A minibinder against an Actinomycetes helix-turn-helix regulator

A tryptophan in a loop near the start of the target chain marked one end of the binding site on this helix-turn-helix transcriptional regulator from Actinomycetes. From there the site ran across several helices, mixing hydrophobic side chains with charged ones. Every structure and binding change described here was predicted by computation, and none was observed experimentally.

Target sequence: MVDVNDLSWPRHLLDQLRQSTWPRRFHLLAAFLTKRLEQHPHAPRADLVEALARIHRTRGTIPISGLAQDVGLSRRRLSSLFDLETGLSPKQVARIARFTHAKYLVQRGAQPSDVAAMAGYSDQPHLSREWKSMTGWTLRQSKDDFPLLQDTDMLPA

Starting binder, 67 residues: MDEKERKEIAKKAAEKLNEIRLKALENPEISDEDFVQTIIAVRRFVRLLVELGILDEKEEKKALKKK

The two are predicted to dock like this:
Amino acid sequence: MVDVNDLSWPRHLLDQLRQSTWPRRFHLLAAFLTKRLEQHPHAPRADLVEALARIHRTRGTIPISGLAQDVGLSRRRLSSLFDLETGLSPKQVARIARFTHAKYLVQRGAQPSDVAAMAGYSDQPHLSREWKSMTGWTLRQSKDDFPLLQDTDMLPA
Amino acid sequence: MDEKERKEIAKKAAEKLNEIRLKALENPEISDEDFVQTIIAVRRFVRLLVELGILDEKEEKKALKKK
């Protein structure tokens, strides 16, 4: 449990943020937050870790209905644990893992019908709906116009 | 720094942290451990911004679901 007094902003940090460009601000915040988290160590529950690992190993195709049983939790308890520890439902984590695999396959040149089959979507229309929901772009737009902006935003200048 | 400026910094930081999470998860060879830690660590970072009173829960959910 985190003490509210431990989370107050240091005055010098606020002055540094005001005086800095956005890349420097992000660095300062990340460093500050990292130090705060190190002062309050958190060991996630083993059942959460196993549930996340199973979602990852199956690339998001594991049925959520059975995941709770696999790790010894009720469905309600699993959902509450995921919300608390990840901010996402088990279904949402699975969607991310599945989509991440689909994105990787598209980047390697796989055709949309093959991507749907390989990544565990029911059909190509299902993949297309999920792709647009997750990216805001159609699969066709993403295949031809892979966004350099995402990579540039994450790389140092 | 006024409250508006702090909220804008926190919102942009949360969005950037989630972008970093998604980029890390794009590695198909990421270990189970790194997958788990990446998902949990970003949640904890963004949660701290909410607990500092500068990001509301609506903006937290929006930032964490922006993919």
């Amino acid at each position: 449990m985190v003490d509210v007094n431990d989370l107050s902003w240091p005055r010098h940090l606020l002055d540094q943020l005001r005086q800095s460009t956005w890349p420097r601000r992000f660095h300062l915040l990340a460093a500050f937050l990292t130090k705060r988290l190190e002062q309050h160590p958190h060991a996630p529950r083993a059942d959460l870790v196993e549930a996340l690992a199973r979602i990852h190993r199956t690339r998001g195709t594991i049925p959520i209905s059975g995941l709770a049983q696999d790790v010894g939790l009720s469905r309600r308890r699993l959902s509450s644990l995921f919300d608390l520890e990840t901010g996402l439902s088990p279904k949402q984590v699975a969607r991310i893992a599945r989509f991440t695999h689909a994105k990787y396959l598209v980047q390697r040149g796989a055709q949309p019908s093959d991507v749907a089959a390989m990544a565990g979507y029911s059909d190509q229309p299902h993949l297309s709906r999920e792709w647009k929901s997750m990216t805001g772009w159609t699969l066709r737009q993403s295949k031809d116009d892979f966004p350099l902006l995402q990579d540039t935003d994450m790389l140092p200048a | 720094m006024d409250e508006k400026e702090r909220k804008e910094i926190a919102k942009k930081a949360a969005e950037k942290l989630n972008e970093i999470r998604l980029k890390a998860l794009e590695n198909p060879e990421i270990s189970d451990e790194d997958f788990v830690q990446t998902i949990i660590a970003v949640r904890r970072f963004v949660r701290l911004l909410v607990e500092l009173g500068i990001l509301d829960e609506k903006e937290e959910k929006k930032a964490l679901k922006k993919k």

The binder's first helix lay along target L14, W22 and F26 and reached I96, while its second met target L33, L52, H56 and T86. All substitutions were in the binder, and each mutant was built from and compared with the best design so far, initially the starting sequence.

D32E+I39L was predicted to bind far better. Binder E32 kept the aspartate's salt bridge to target R57, although the hydrogen bond to H56 disappeared. Binder L39 stayed against target T86 and exchanged L52 for V93. The longer acid or the differently branched hydrophobe may have fitted better, but their effects could not be separated. Both were carried forward.

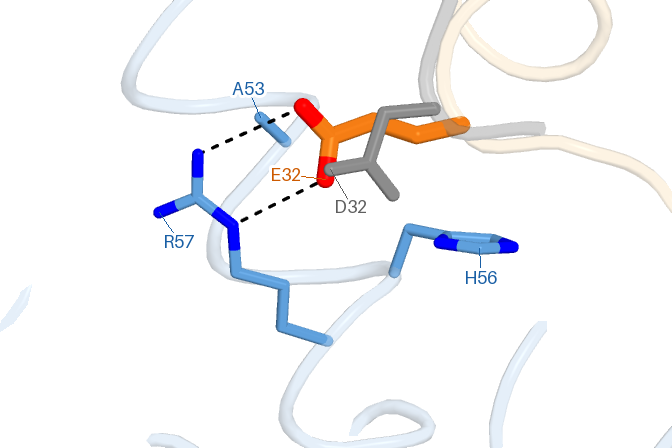
D32E near target A53, H56 and R57, with the old side chain gray, the new one orange and target residues blue. Here and below, any dashes link polar atoms that lie close in one sampled model; the text goes by what most predictions agree on, which may be fewer bonds.

L22M+L39F+R43Q was predicted to be deleterious. Binder M22 leaned more firmly on target I96, and F39 added target L52, L88 and I96. Binder Q43 kept the arginine's hydrogen bond to the backbone of target L84 but lost that to D83. Despite its wider reach, the phenyl ring may have been too bulky here.

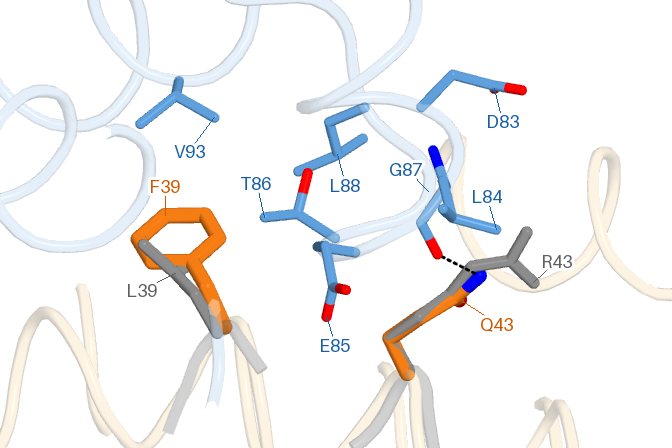
R43Q and L39F with target D83 to L88 and V93.

R21M+E29R was predicted to destabilize the complex. Binder R21 had hydrogen-bonded to the backbone of target T86 and touched L88, whereas methionine, which has no side-chain donor, found no lasting partner. Binder R29 only grazed target Y104, probably too little to compensate.

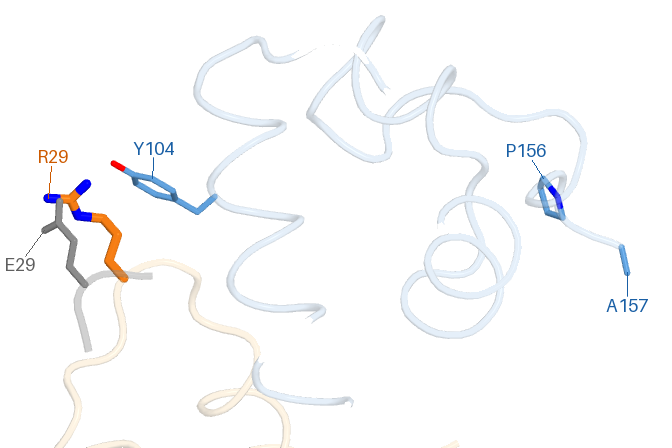
E29R with target Y104, P156 and A157.

For F45V+L52W, the prediction was worse binding. Binder F45 had covered target L33, T34 and L37, but the smaller valine reached only L33. Binder W52 left target W9 for F32, L33 and R36. Uncovering this largely hydrophobic patch was a plausible cost.

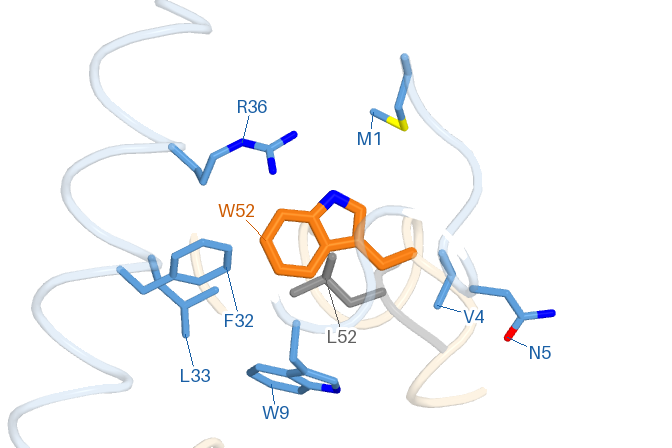
L52W among target M1, V4, N5, W9, F32, L33 and R36.

R6L+A13V+R43S was predicted to stabilize the complex. Binder L6 settled against target W9 and L14, and V13 against target W22, F26 and L29, all of which their predecessors had only brushed. Binder S43 gave up the arginine's hydrogen bonds and retained just target T86. Better hydrophobic packing by the first helix probably outweighed that loss. All three substitutions were kept.

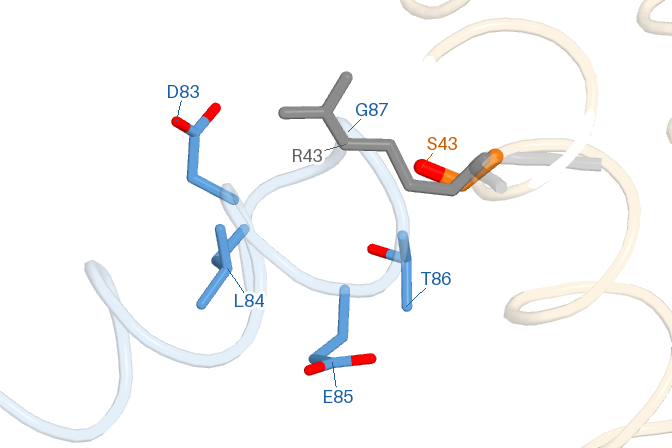
R43S beside target D83 to G87.

L25Q+E32V+E51N was predicted to be strongly deleterious, and no reliable binding arrangement emerged. Glutamine put a polar group where binder L25 had met target I96, and valine could not replace the salt bridge from binder E32 to target R57. Either could have mattered, whereas binder E51 had had no regular partner.

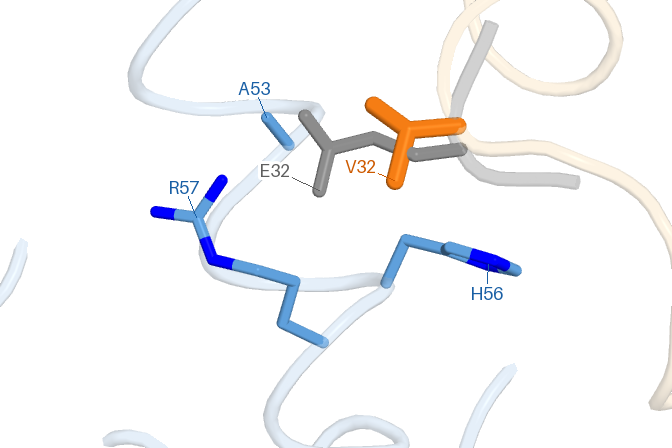
E32V with target A53, H56 and R57.

D2W+L22M+I54M was predicted to be neutral and was set aside. Binder W2 gained target L14, M22 firmed up the contact with target I96, and M54 added target L29 to W9. The extra contacts brought no evident return, but they suggested that M22 was not the main problem in L22M+L39F+R43Q.

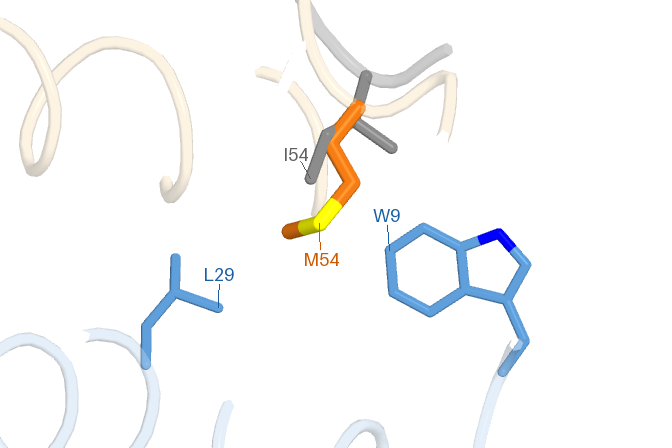
I54M next to target W9 and L29.

With V36I+L52M, predicted binding was essentially unchanged. Binder I36 kept target L52 and traded V49 for A53, while binder M52 added target F32 to L7 and W9. Both positions appeared to tolerate a similar hydrophobe, but neither change was retained.

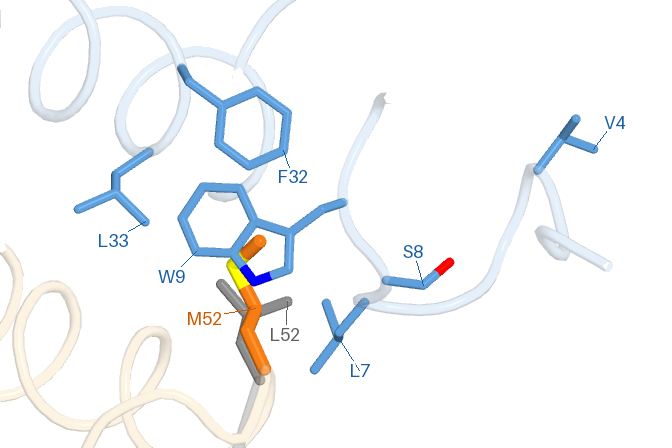
L52M among target V4, L7, S8, W9, F32 and L33.

I54L+K65S was also predicted to be neutral. Binder L54 met target W9 as isoleucine had. Serine removed the salt bridge from binder K65 to target D83, but binder K61 took over that pairing, which may have hidden any cost.

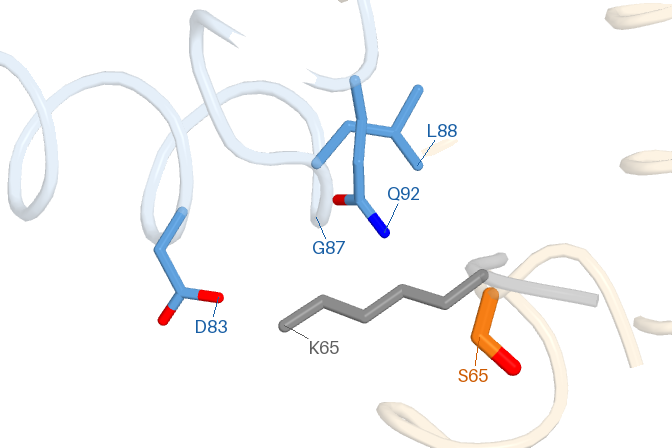
K65S with target D83, G87, L88 and Q92.

A10W+L39K was predicted to bind far worse, and the model could not place it with confidence. A bulky indole replaced binder A10, which had just skimmed target L29, and a charge replaced binder L39 against target T86 and V93. Crowding, charge burial or both may have been responsible.

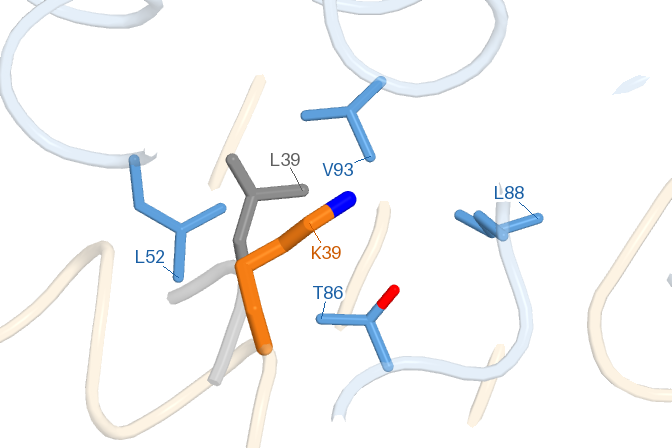
L39K among target L52, T86, L88 and V93.

L17I+E32F was predicted to destabilize the complex severely, leaving its geometry uncertain. Binder L17 had rested on target F26, and isoleucine, branched nearer the backbone, might not reach it. Phenylalanine at binder position 32 removed the charge that had paired with target R57.

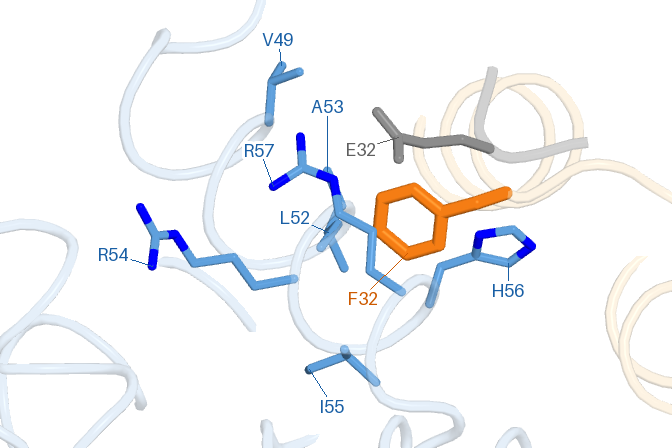
E32F, laid onto the earlier design's pose, with target V49 and L52 to R57.

I9L+K67T was predicted to be beneficial. Binder L9 kept target W22 and R25 and added L17 and L29, while binder T67 touched target I96 where lysine had had no stable contact. Leucine generally suits a helix better than isoleucine and seemed to fill this patch more completely, though threonine may also have contributed. This mutant became the best design so far.

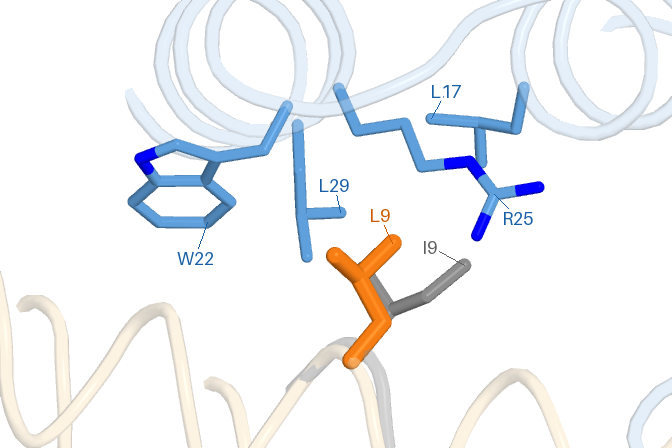
I9L among target L17, W22, R25 and L29.

R21M+F35S+L39I was predicted to bind much worse, with no dependable model of the complex. Serine removed the ring of binder F35 from target H56, V93 and A97, and methionine could not reproduce the hydrogen bond from binder R21 to target T86. Binder position 39 also reverted to isoleucine, so the loss had several possible sources.

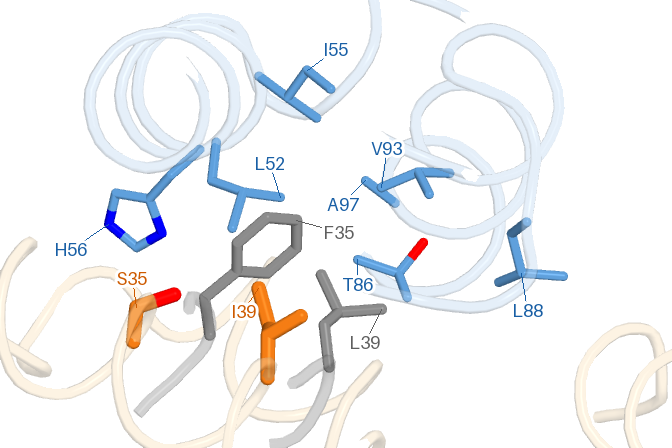
F35S and L39I with target L52, I55, H56, T86, L88, V93 and A97.

A large destabilization was predicted for L17I+L25V. Binder I17 lost target F26, and binder V25 lost target I96 while keeping its backbone hydrogen bond to T100. Binder V13, K16 and I20 also lost contacts with target W22 or F26, suggesting that these β-branched replacements unseated the first helix.

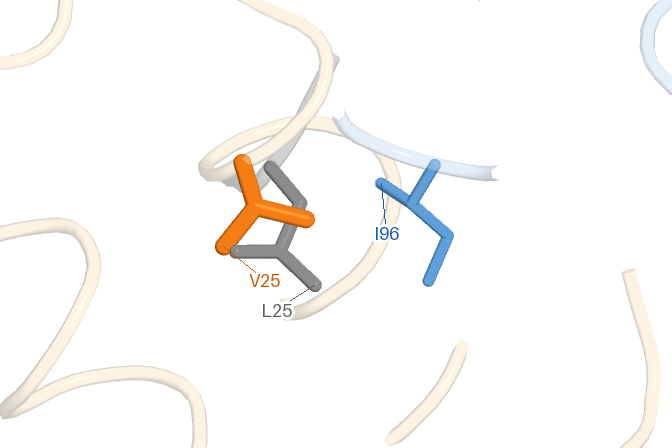
L25V beside target I96.

M1W+L6M was predicted to bind about as well as the best design so far, which it did not replace. Binder W1 added target L14 and R18 and formed hydrogen bonds with N5 and the L14 backbone. Binder M6, however, kept only target V4 and lost W9 and L14. The gain and loss may have cancelled.

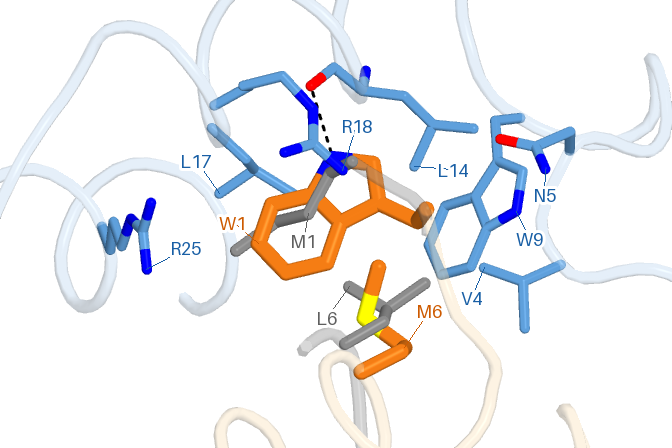
M1W and L6M with target V4, N5, W9, L14, L17, R18 and R25.

L25H+E32Q+S43T was predicted to be highly deleterious, and its placement was unresolved. Histidine brought a polar ring to the binder position facing target I96, and threonine added a methyl group beside target T86. Glutamine preserved the size of binder E32 without the charge, hinting that target R57 needed an acid, although the other substitutions confounded that reading.

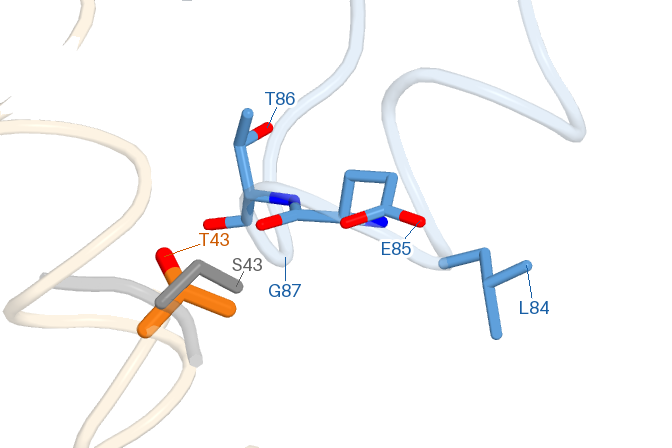
S43T beside target L84, E85, T86 and G87.

V36I+T38I left the predicted stability much as it was. Binder I36 again shifted from target V49 to A53, and binder position 38 made no persistent target contact as either residue. Added hydrophobicity presumably offered little where it had no partner.

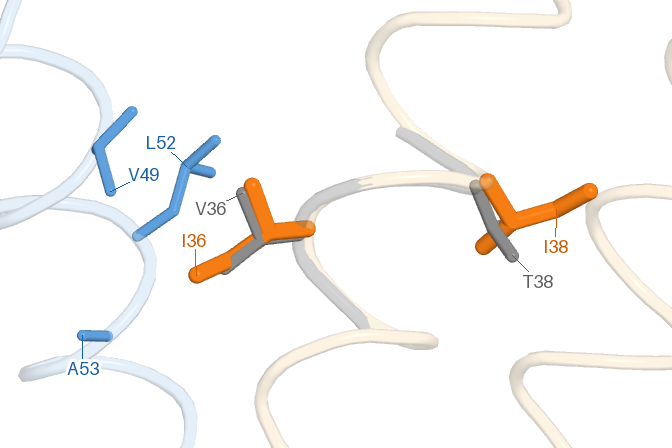
V36I and T38I with target V49, L52 and A53.

F45Y+L49Y was predicted to bind worse. Binder Y45 gained a hydrogen bond to target T34 but lost L33, and binder Y49 kept target L33 but lost L29. The new polar bond apparently did not repay the lost hydrophobic packing.

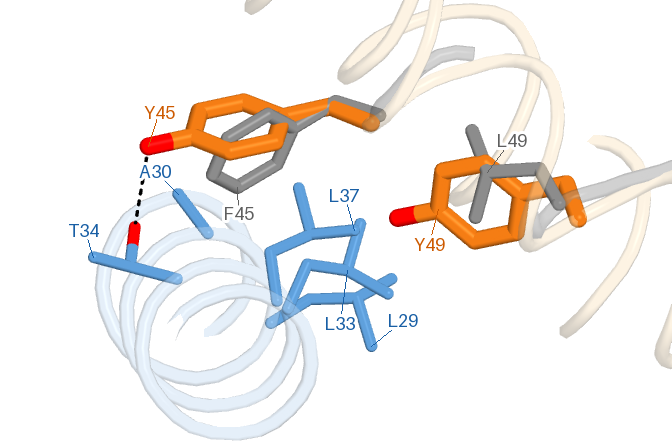
F45Y and L49Y along target L29, A30, L33, T34 and L37.

L25H+R44S was predicted to destabilize the complex greatly and yielded no trustworthy arrangement. Histidine again replaced binder L25 opposite target I96. Binder R44 had lain along target L37 and H42 and hydrogen-bonded to the H40 backbone, a span that serine was probably too short to cover.

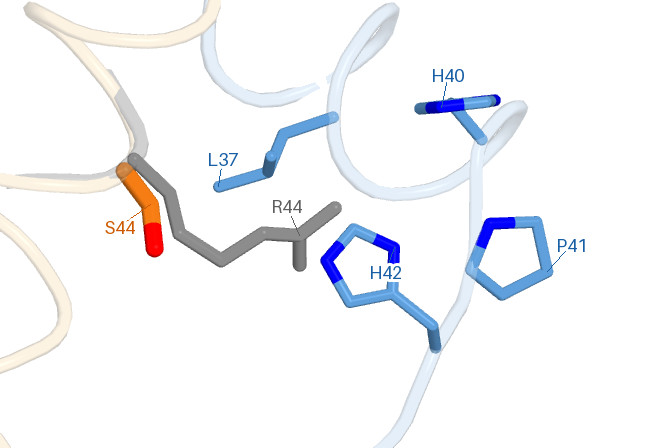
R44S with target L37, H40, P41 and H42.

The best design overall was the one completed by I9L+K67T. It carried R6L+I9L+A13V+D32E+I39L+R43S+K67T and was predicted to bind far better than the starting design, with a confidently modelled interface.

Final binder: MDEKELKELAKKVAEKLNEIRLKALENPEISEEDFVQTLIAVSRFVRLLVELGILDEKEEKKALKKT

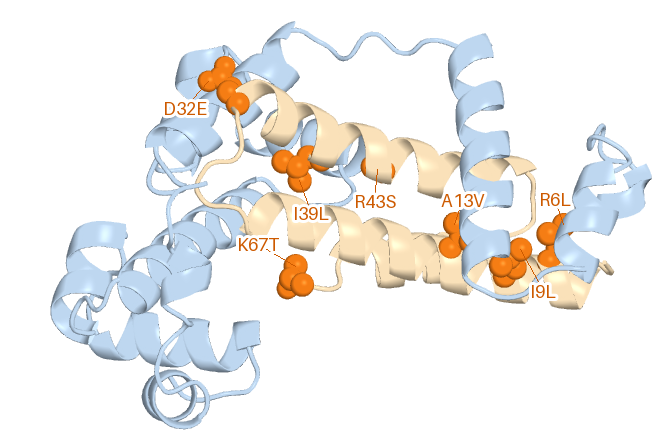
The final complex, with the target pale blue, the binder pale orange and side chains that differ from the start as orange spheres.

Taken together, the predictions favored well-fitted aliphatic side chains on the binder's first helix: L6 against target W9 and L14, L9 and V13 around target W22 and L29, L17 on target F26, and L25 on target I96. On the second helix they favored binder F35 and L39 around target V93, and binder F45 and L49 over target L33. Among polar residues, they favored binder E32 opposite target R57, and binder R21 and R44 reaching the target backbone at T86 and H40. Serine sufficed at binder position 43, and positions 36, 52 and 54 accepted similar hydrophobes.

The predictions disfavored mutants that replaced binder L17 or L25 with β-branched residues, made position 25 polar, removed the charge at 32, put bulk or charge at 39, shrank the rings at 35 or 45, or placed tyrosines at 45 and 49. Because substitutions always came in groups, these preferences remained inferences, best supported at binder positions 17, 25 and 32, where the pattern recurred. Extra contacts alone often brought no predicted gain, and side-chain shape appeared to matter as much as hydrophobicity.